Fitting a helical minibinder to a DUF4945 domain

How can a helix grip a surface of strands where oily and charged groups lie side by side? This site on the DUF4945 domain-containing protein from Hoylesella saccharolytica mixes isoleucines and tyrosines with lysines, arginines and glutamines. A binder must cover nonpolar surface without leaving polar groups cut off from water and unpaired.

Target sequence: MLLFTASGCYDRDIIDGKEFNHSLPKIENLTCTMRQDTAVLAWNIPTTIPADIRRPIEIKVQVVENDIYRQILTAPEAKSTLKFKTDATKKYRFIVKLFGHIKPQNRLTGESDRIYSEGVIVAQP

Starting minibinder, 64 residues: MSELERFVLEQLRALFREYGAPPQFLDLFVELAVRGVDEMLSREEKRAFIREFFEFNYDDPMAQ

Here is the predicted structure of the unmutated complex.
């Protein structure tokens, strides 16, 4: 069962009466290719990362194996690929998000400094 | 309810309160986290996994 959210009803998304827009864009050009039993993910970092986000950012990959949400893998901003050894008897998809921290001077009171982009999903071919 | 399920529930309930997340999704998150967490991890490692899993998934871009 994939996670469903109820029509984007998180109050935190709606309370943006503040002047700050803390968001991360989606990664671009996400692909997954197979090299033997290794999944090779590749992507591009968008050029529109807001200035209120600390650099470097990270790329986080939720591995979903037979619909089980397994580990979350991390790649540094400088890398544009990530390799994952698959089990040939299982089916994989990957949910890929940018991850970062809001600069201390830009953080709203009571707000977590950790922020994820929307995810992009790619299935093993 | 197993000891693992109780621990996961306790952690996720606290996270839902902290983030103001919709409580109707709590049971789903517990189910997913219990299936995904490595039982061999220490309590601290399990807590870290549960927080990262929650933070990654609670604000799902599919919803927005």
């Amino acid at each position: 069962m994939l996670l469903f959210t109820a029509s984007g009803c998180y109050d935190r998304d709606i309370i943006d009466g503040k002047e700050f827009n803390h968001s991360l864009p989606k990664i671009e050009n996400l692909t997954c290719t197979m090299r033997q039993d290794t999944a090779v993910l590749a992507w591009n970092i968008p050029t529109t990362i807001p200035a209120d986000i600390r650099r470097p950012i990270e790329i986080k990959v939720q591995v979903v194996e037979n619909d089980i949400y397994r580990q979350i893998l991390t790649a540094p901003e400088a890398k544009s690929t990530l390799k994952f050894k698959t089990d040939a008897t299982k089916k994989y998809r990957f949910i890929v998000k940018l991850f970062g921290h809001i600069k201390p001077q830009n953080r709203l009171t009571g707000e977590s400094d950790r922020i994820y982009s929307e995810g992009v999903i790619v299935a093993q071919p | 309810m197993s000891e693992l399920e109780r621990f996961v529930l306790e952690q996720l309930r606290a996270l839902f309160r902290e983030y103001g997340a919709p409580p109707q999704f709590l049971d789903l998150f517990v189910e997913l986290a219990v299936r995904g967490v490595d039982e061999m991890l220490s309590r601290e490692e399990k807590r870290a996994f549960i927080r990262e899993f929650f933070e990654f998934n609670y604000d799902d871009p599919m919803a927005q």

All structures and binding effects here come from a predictive model, not from laboratory measurement. Each mutant is compared with the template, the best design so far, and every swap is in the binder.

What does F49W do in helix 3? It is predicted to stabilize the complex and enters the template. Phe49 only grazes target Tyr69 and Arg70, whereas Trp49, in a shifted pose, hydrogen-bonds to the Arg70 backbone. The indole NH, a donor that phenylalanine lacks, probably explains the gain.

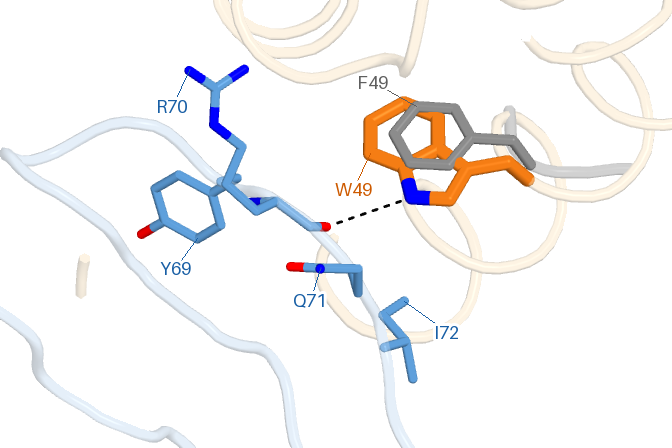
F49W, with the old side chain gray, the new one orange, and target Tyr69, Arg70, Gln71 and Ile72 blue. These views use one predicted model apiece and draw its polar contacts as dashes; the discussion ignores those that don't recur across predictions.

How does E52I fare, one turn along? Predicted affinity decreases, so Glu52 stays. Either side chain rests against target Ile72, but only glutamate forms a salt bridge with target Lys60. The pose moves and binder Asp60 gains a hydrogen bond to the backbone of target Gly119, apparently too little to repay the lost charge pair.

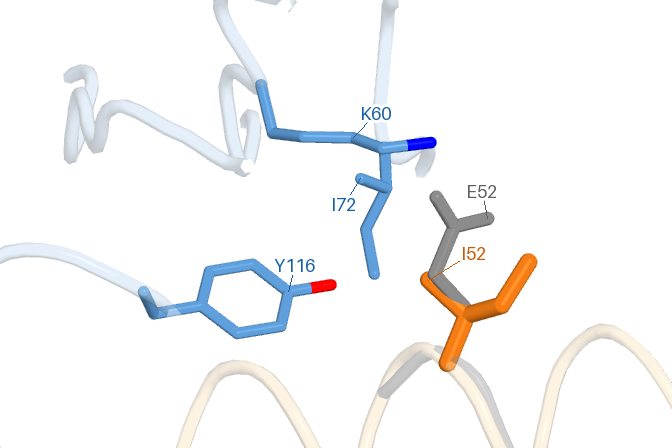
E52I beside target Lys60, Ile72 and Tyr116.

What follows from Y58R, also in helix 3? The mutant is predicted to bind more tightly and becomes the template. Neither tyrosine nor arginine keeps in touch with the target, so contacts do not explain the improvement.

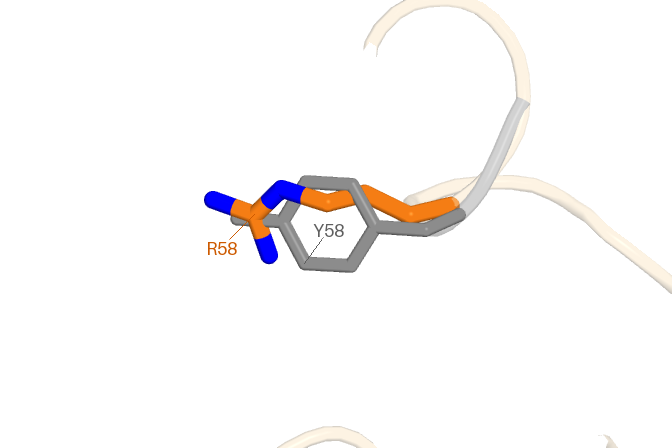
Y58R, with no target residue near enough to draw.

What happens with L32Y in helix 2? The modelled interaction gets much weaker, and Leu32 is kept. Leucine lies against target Tyr69, while tyrosine touches that residue and also target Arg70. The larger ring reaches farther, but these contacts offer no clear cause for the loss.

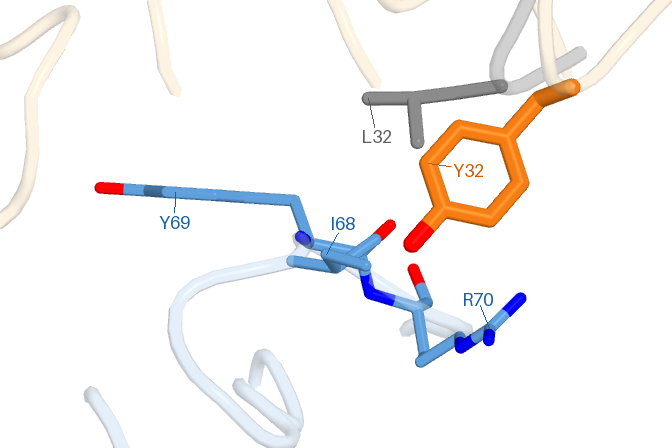
L32Y near target Ile68, Tyr69 and Arg70, with the old binder laid onto the new pose.

How do F56Y in helix 3 and Q64K at the binder's tail act together? They are computed to be strongly unfavorable and are dropped. Phe56 nestles among target Lys60, Gln62, Ile72, Ile95, Lys97 and Tyr116, with a backbone hydrogen bond to Lys97. In an altered pose, Tyr56 retains these contacts and adds hydrogen bonds to the target backbone at Lys60, Gln62 and Ile95. Meanwhile, Lys64 loses the hydrogen bond and packing that Gln64 has with target Tyr69. Burying a hydroxyl may cost more than its bonds return, but either swap could be responsible.

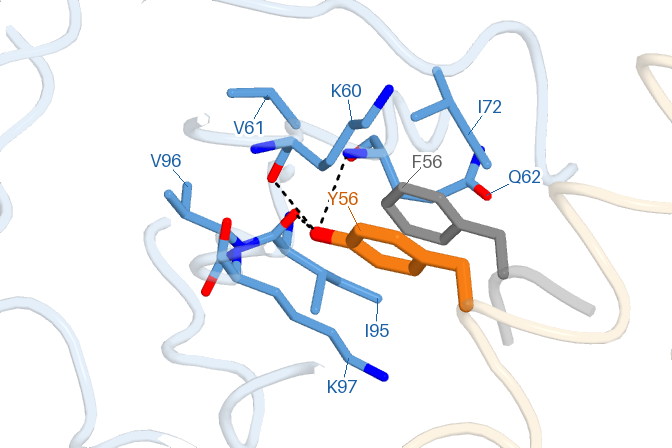
F56Y among target Lys60, Gln62, Ile72, Ile95 and Lys97, with the old binder superimposed on the new pose.

What about L28R in helix 2 with D60H in helix 3? Predicted affinity decreases sharply, leaving the template unchanged. Position 28 has no lasting target contact either way. Binder Asp60 forms a salt bridge with target Lys97, whereas His60 packs against and hydrogen-bonds to target Tyr69. Binder Asp59 takes over the bridge, but Trp49 loses its bond to the target Arg70 backbone. That rearrangement may be costly, although the effect of Arg28 cannot be separated from it.

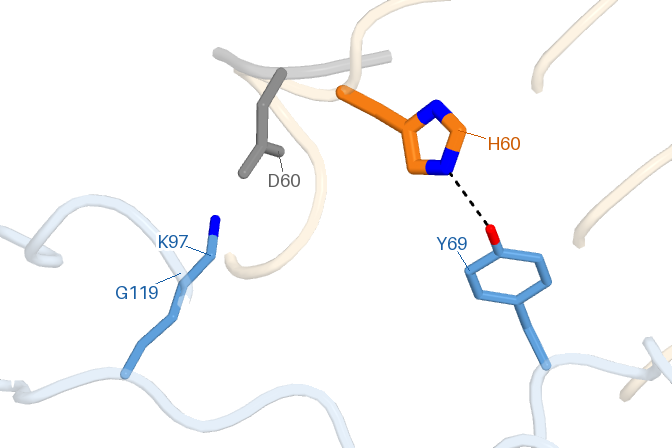
D60H with target Tyr69, Lys97 and Gly119.

What results from pairing L32F in helix 2 with N57A in helix 3? The pair is predicted to destabilize the complex greatly and is set aside. In the template, Leu32 and Asn57 lean on target Tyr69, and Asn57 hydrogen-bonds to target Gln62. Alanine's side chain cannot make that bond, a plausible cost, but the mutant cannot be placed reliably and neither swap can be singled out.

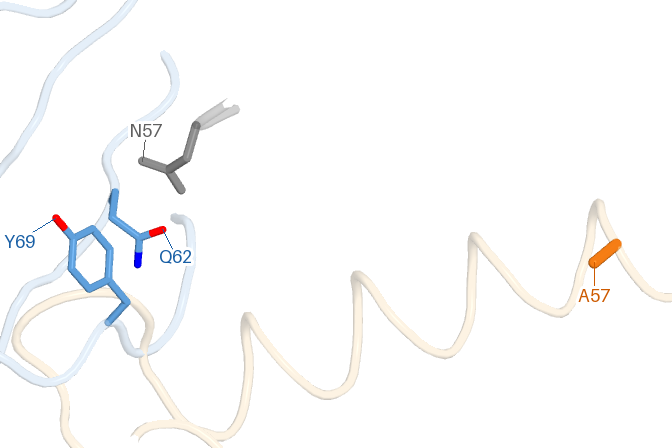
N57A near target Gln62 and Tyr69, with the mutant laid onto the earlier pose.

Does E31R, a charge reversal in helix 2, matter? Predicted affinity is essentially unchanged, and Glu31 remains. Neither side chain steadily engages the target, which may be why either charge is tolerated.

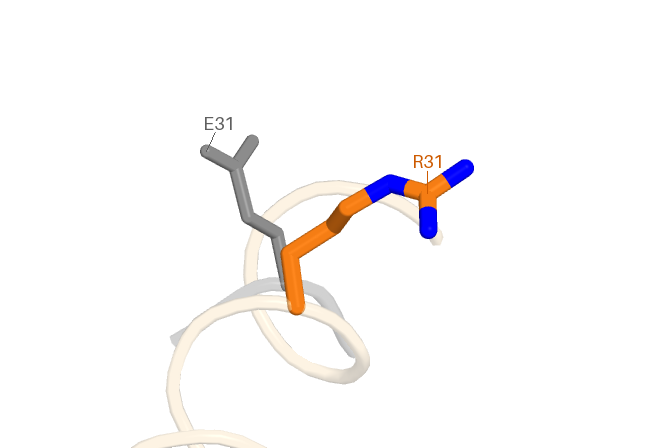
E31R, with no target residue within drawing range.

What comes of M40S in a loop and P61L in helix 3? The modelled interaction gets stronger, and both swaps join the template. Position 40 has no persistent target contact before or after, while Leu61 brushes target Tyr69, which Pro61 does not. Leucine also suits a helix better than proline, but the new contact is faint and the credit cannot be divided.

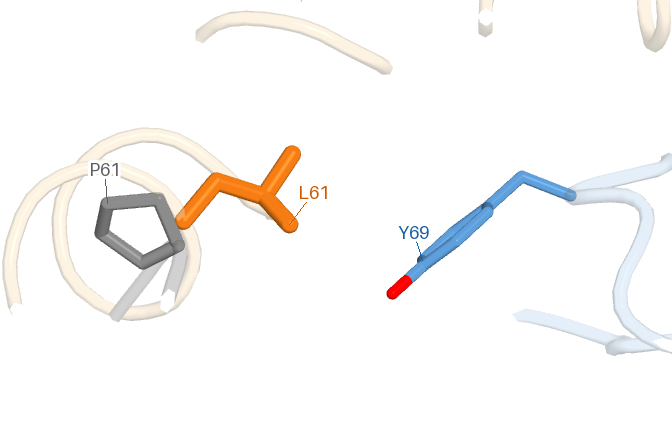
P61L beside target Tyr69.

How do the loop swaps S40G and S42T compare? Together they are computed to be about neutral, so the serines stay. Glycine adds flexibility and threonine adds a branch, but neither position holds on to the target in either design.

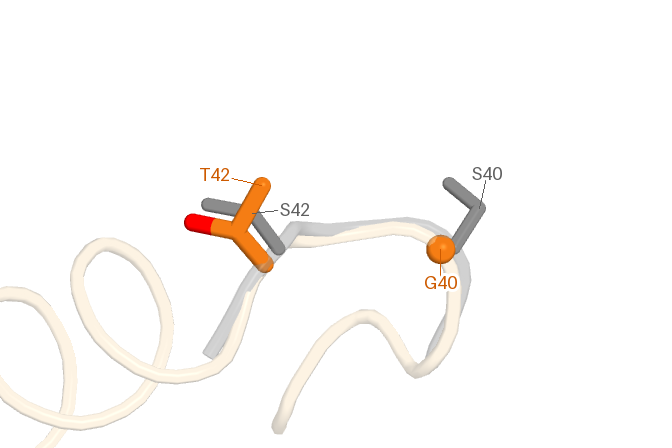
S40G and S42T, with no target residue close enough to show.

What is the effect of G36A in helix 2 with D60P in helix 3? This mutant is predicted to bind far more weakly and is discarded. Gly36 skims target Ile68, Tyr69 and Arg70, and Ala36 makes a backbone hydrogen bond to Arg70. Pro60, however, reduces the salt bridge with target Lys97 to a glancing touch and may distort the helix. Losing Asp60 is a plausible cause, though the added methyl at position 36 could also contribute.

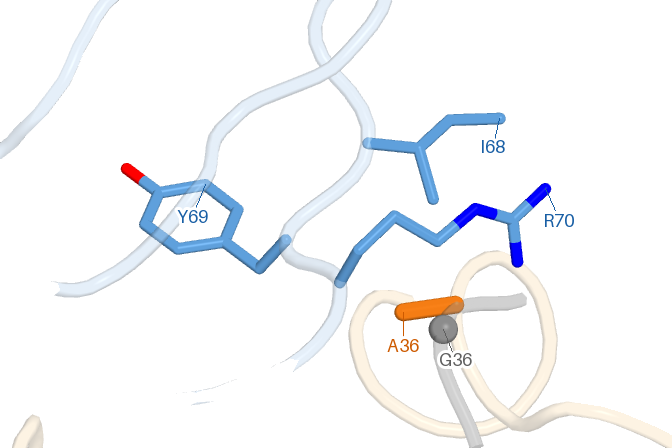
G36A alongside target Ile68, Tyr69 and Arg70.

Where does R35V in helix 2 lead? It is computed to be highly unfavorable, and Arg35 is retained. Arginine lies against target Ile68, while the mutant has no dependable pose to inspect. Short, branched valine may lack the reach of arginine's hydrocarbon stem, and it is also less suited to a helix.

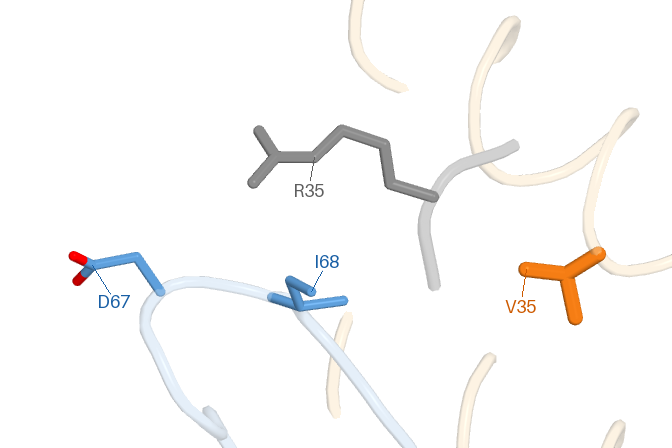
R35V near target Asp67 and Ile68, with the mutant overlaid on the earlier pose.

How does the complex respond to W49L and F53V in helix 3? Predicted affinity decreases steeply, so both aromatic residues stay. Trp49 packs against target Arg70 and bonds to its backbone, whereas Leu49 makes no sustained contact. Phe53 rests on target Tyr69, but Val53 merely grazes target Ile72 as the binder shifts. The smaller side chains probably leave this strand poorly covered, though their separate costs are unknown.

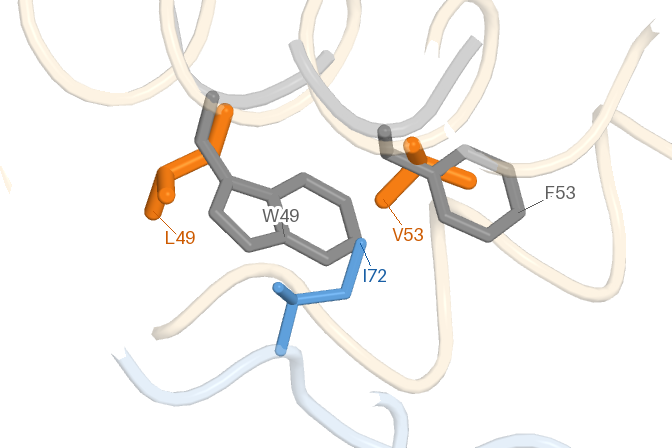
W49L and F53V with target Ile72, the old binder laid onto the new pose.

What does R51K change in helix 3? The modelled interaction is about as strong as before, and Arg51 stays. Arginine sits near the similarly charged target Arg114, while lysine has no regular target contact. Removing that close approach brings no evident benefit, suggesting that any repulsion is mild.

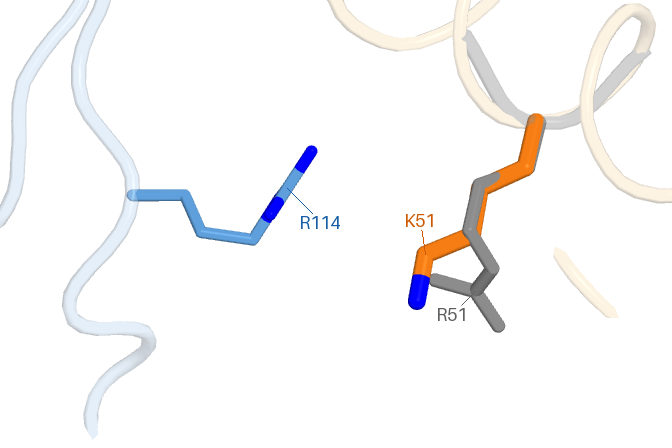
R51K with target Arg114.

How do E55S and L61V fare in the same helix? Predicted affinity holds roughly level, and neither is adopted. Glu55 forms a salt bridge with target Arg114, whereas Ser55 sits against target Tyr116. Val61 gives up leucine's light touch on target Tyr69. The bridge seems dispensable in this combination, perhaps because the new packing compensates.

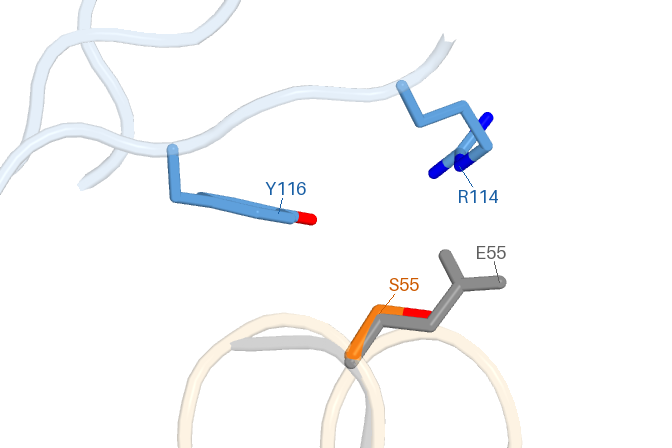
E55S near target Arg114 and Tyr116.

What does L32Y in helix 2 do now that the template carries Ser40 and Leu61? It is computed to be roughly neutral, and Leu32 remains. Like leucine, tyrosine here rests against target Tyr69, without the contact to target Arg70 seen earlier. Since the same swap is strongly unfavorable in the earlier model, its effect appears to depend on the surrounding binder.

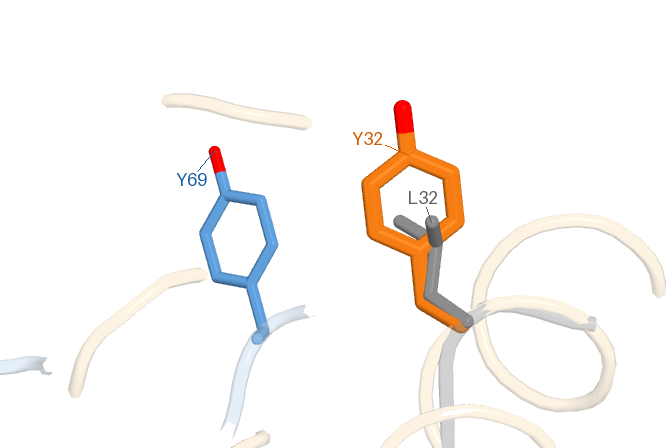
L32Y beside target Tyr69.

The best design overall carries F49W, Y58R, M40S and P61L. It is predicted to bind far more tightly than the start, and its interface is modelled with confidence.

Its sequence is: MSELERFVLEQLRALFREYGAPPQFLDLFVELAVRGVDESLSREEKRAWIREFFEFNRDDLMAQ

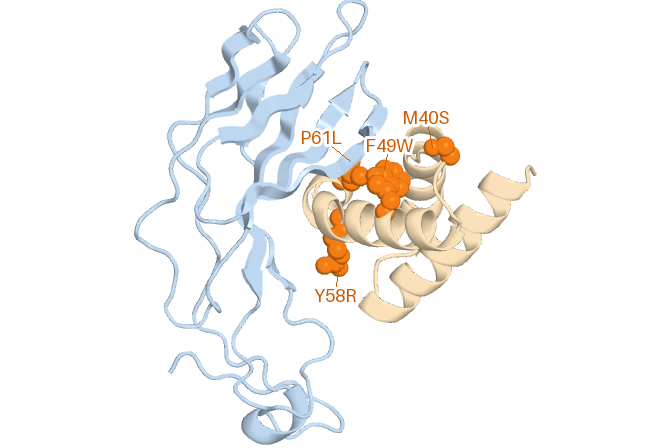
The whole final complex, with the target pale blue, the binder pale orange and side chains that differ from the start as orange spheres.

The predictions favor a binder that lays aromatic side chains from helix 3 across the target's strands. Trp49 donates a hydrogen bond to the backbone of target Arg70, Phe53 covers target Tyr69, and Phe56 sits in the patch around target Ile72, Ile95 and Tyr116. From helix 2, the long Arg35 reaches target Ile68 and the nonpolar Leu32 meets target Tyr69.

Around this core, the favored design pairs acidic Glu52 with target Lys60 and Asp60 with target Lys97, while the amide of Asn57 bonds to target Gln62. Of these, only Glu52 is tested alone. Binder Tyr19 and Glu55 engage target Arg114, although the Glu55 bridge looks replaceable. The models also prefer Arg58, and Ser40 together with Leu61, despite little or no direct contact.

The predictions argue against trading Glu52 for a nonpolar residue, replacing Arg35 with valine, or shrinking positions 49 and 53 together. Combinations that remove Asn57 or Asp60, or that pair Tyr56 with Lys64, also fare poorly, and an aromatic ring at position 32 is at best neutral for predicted affinity.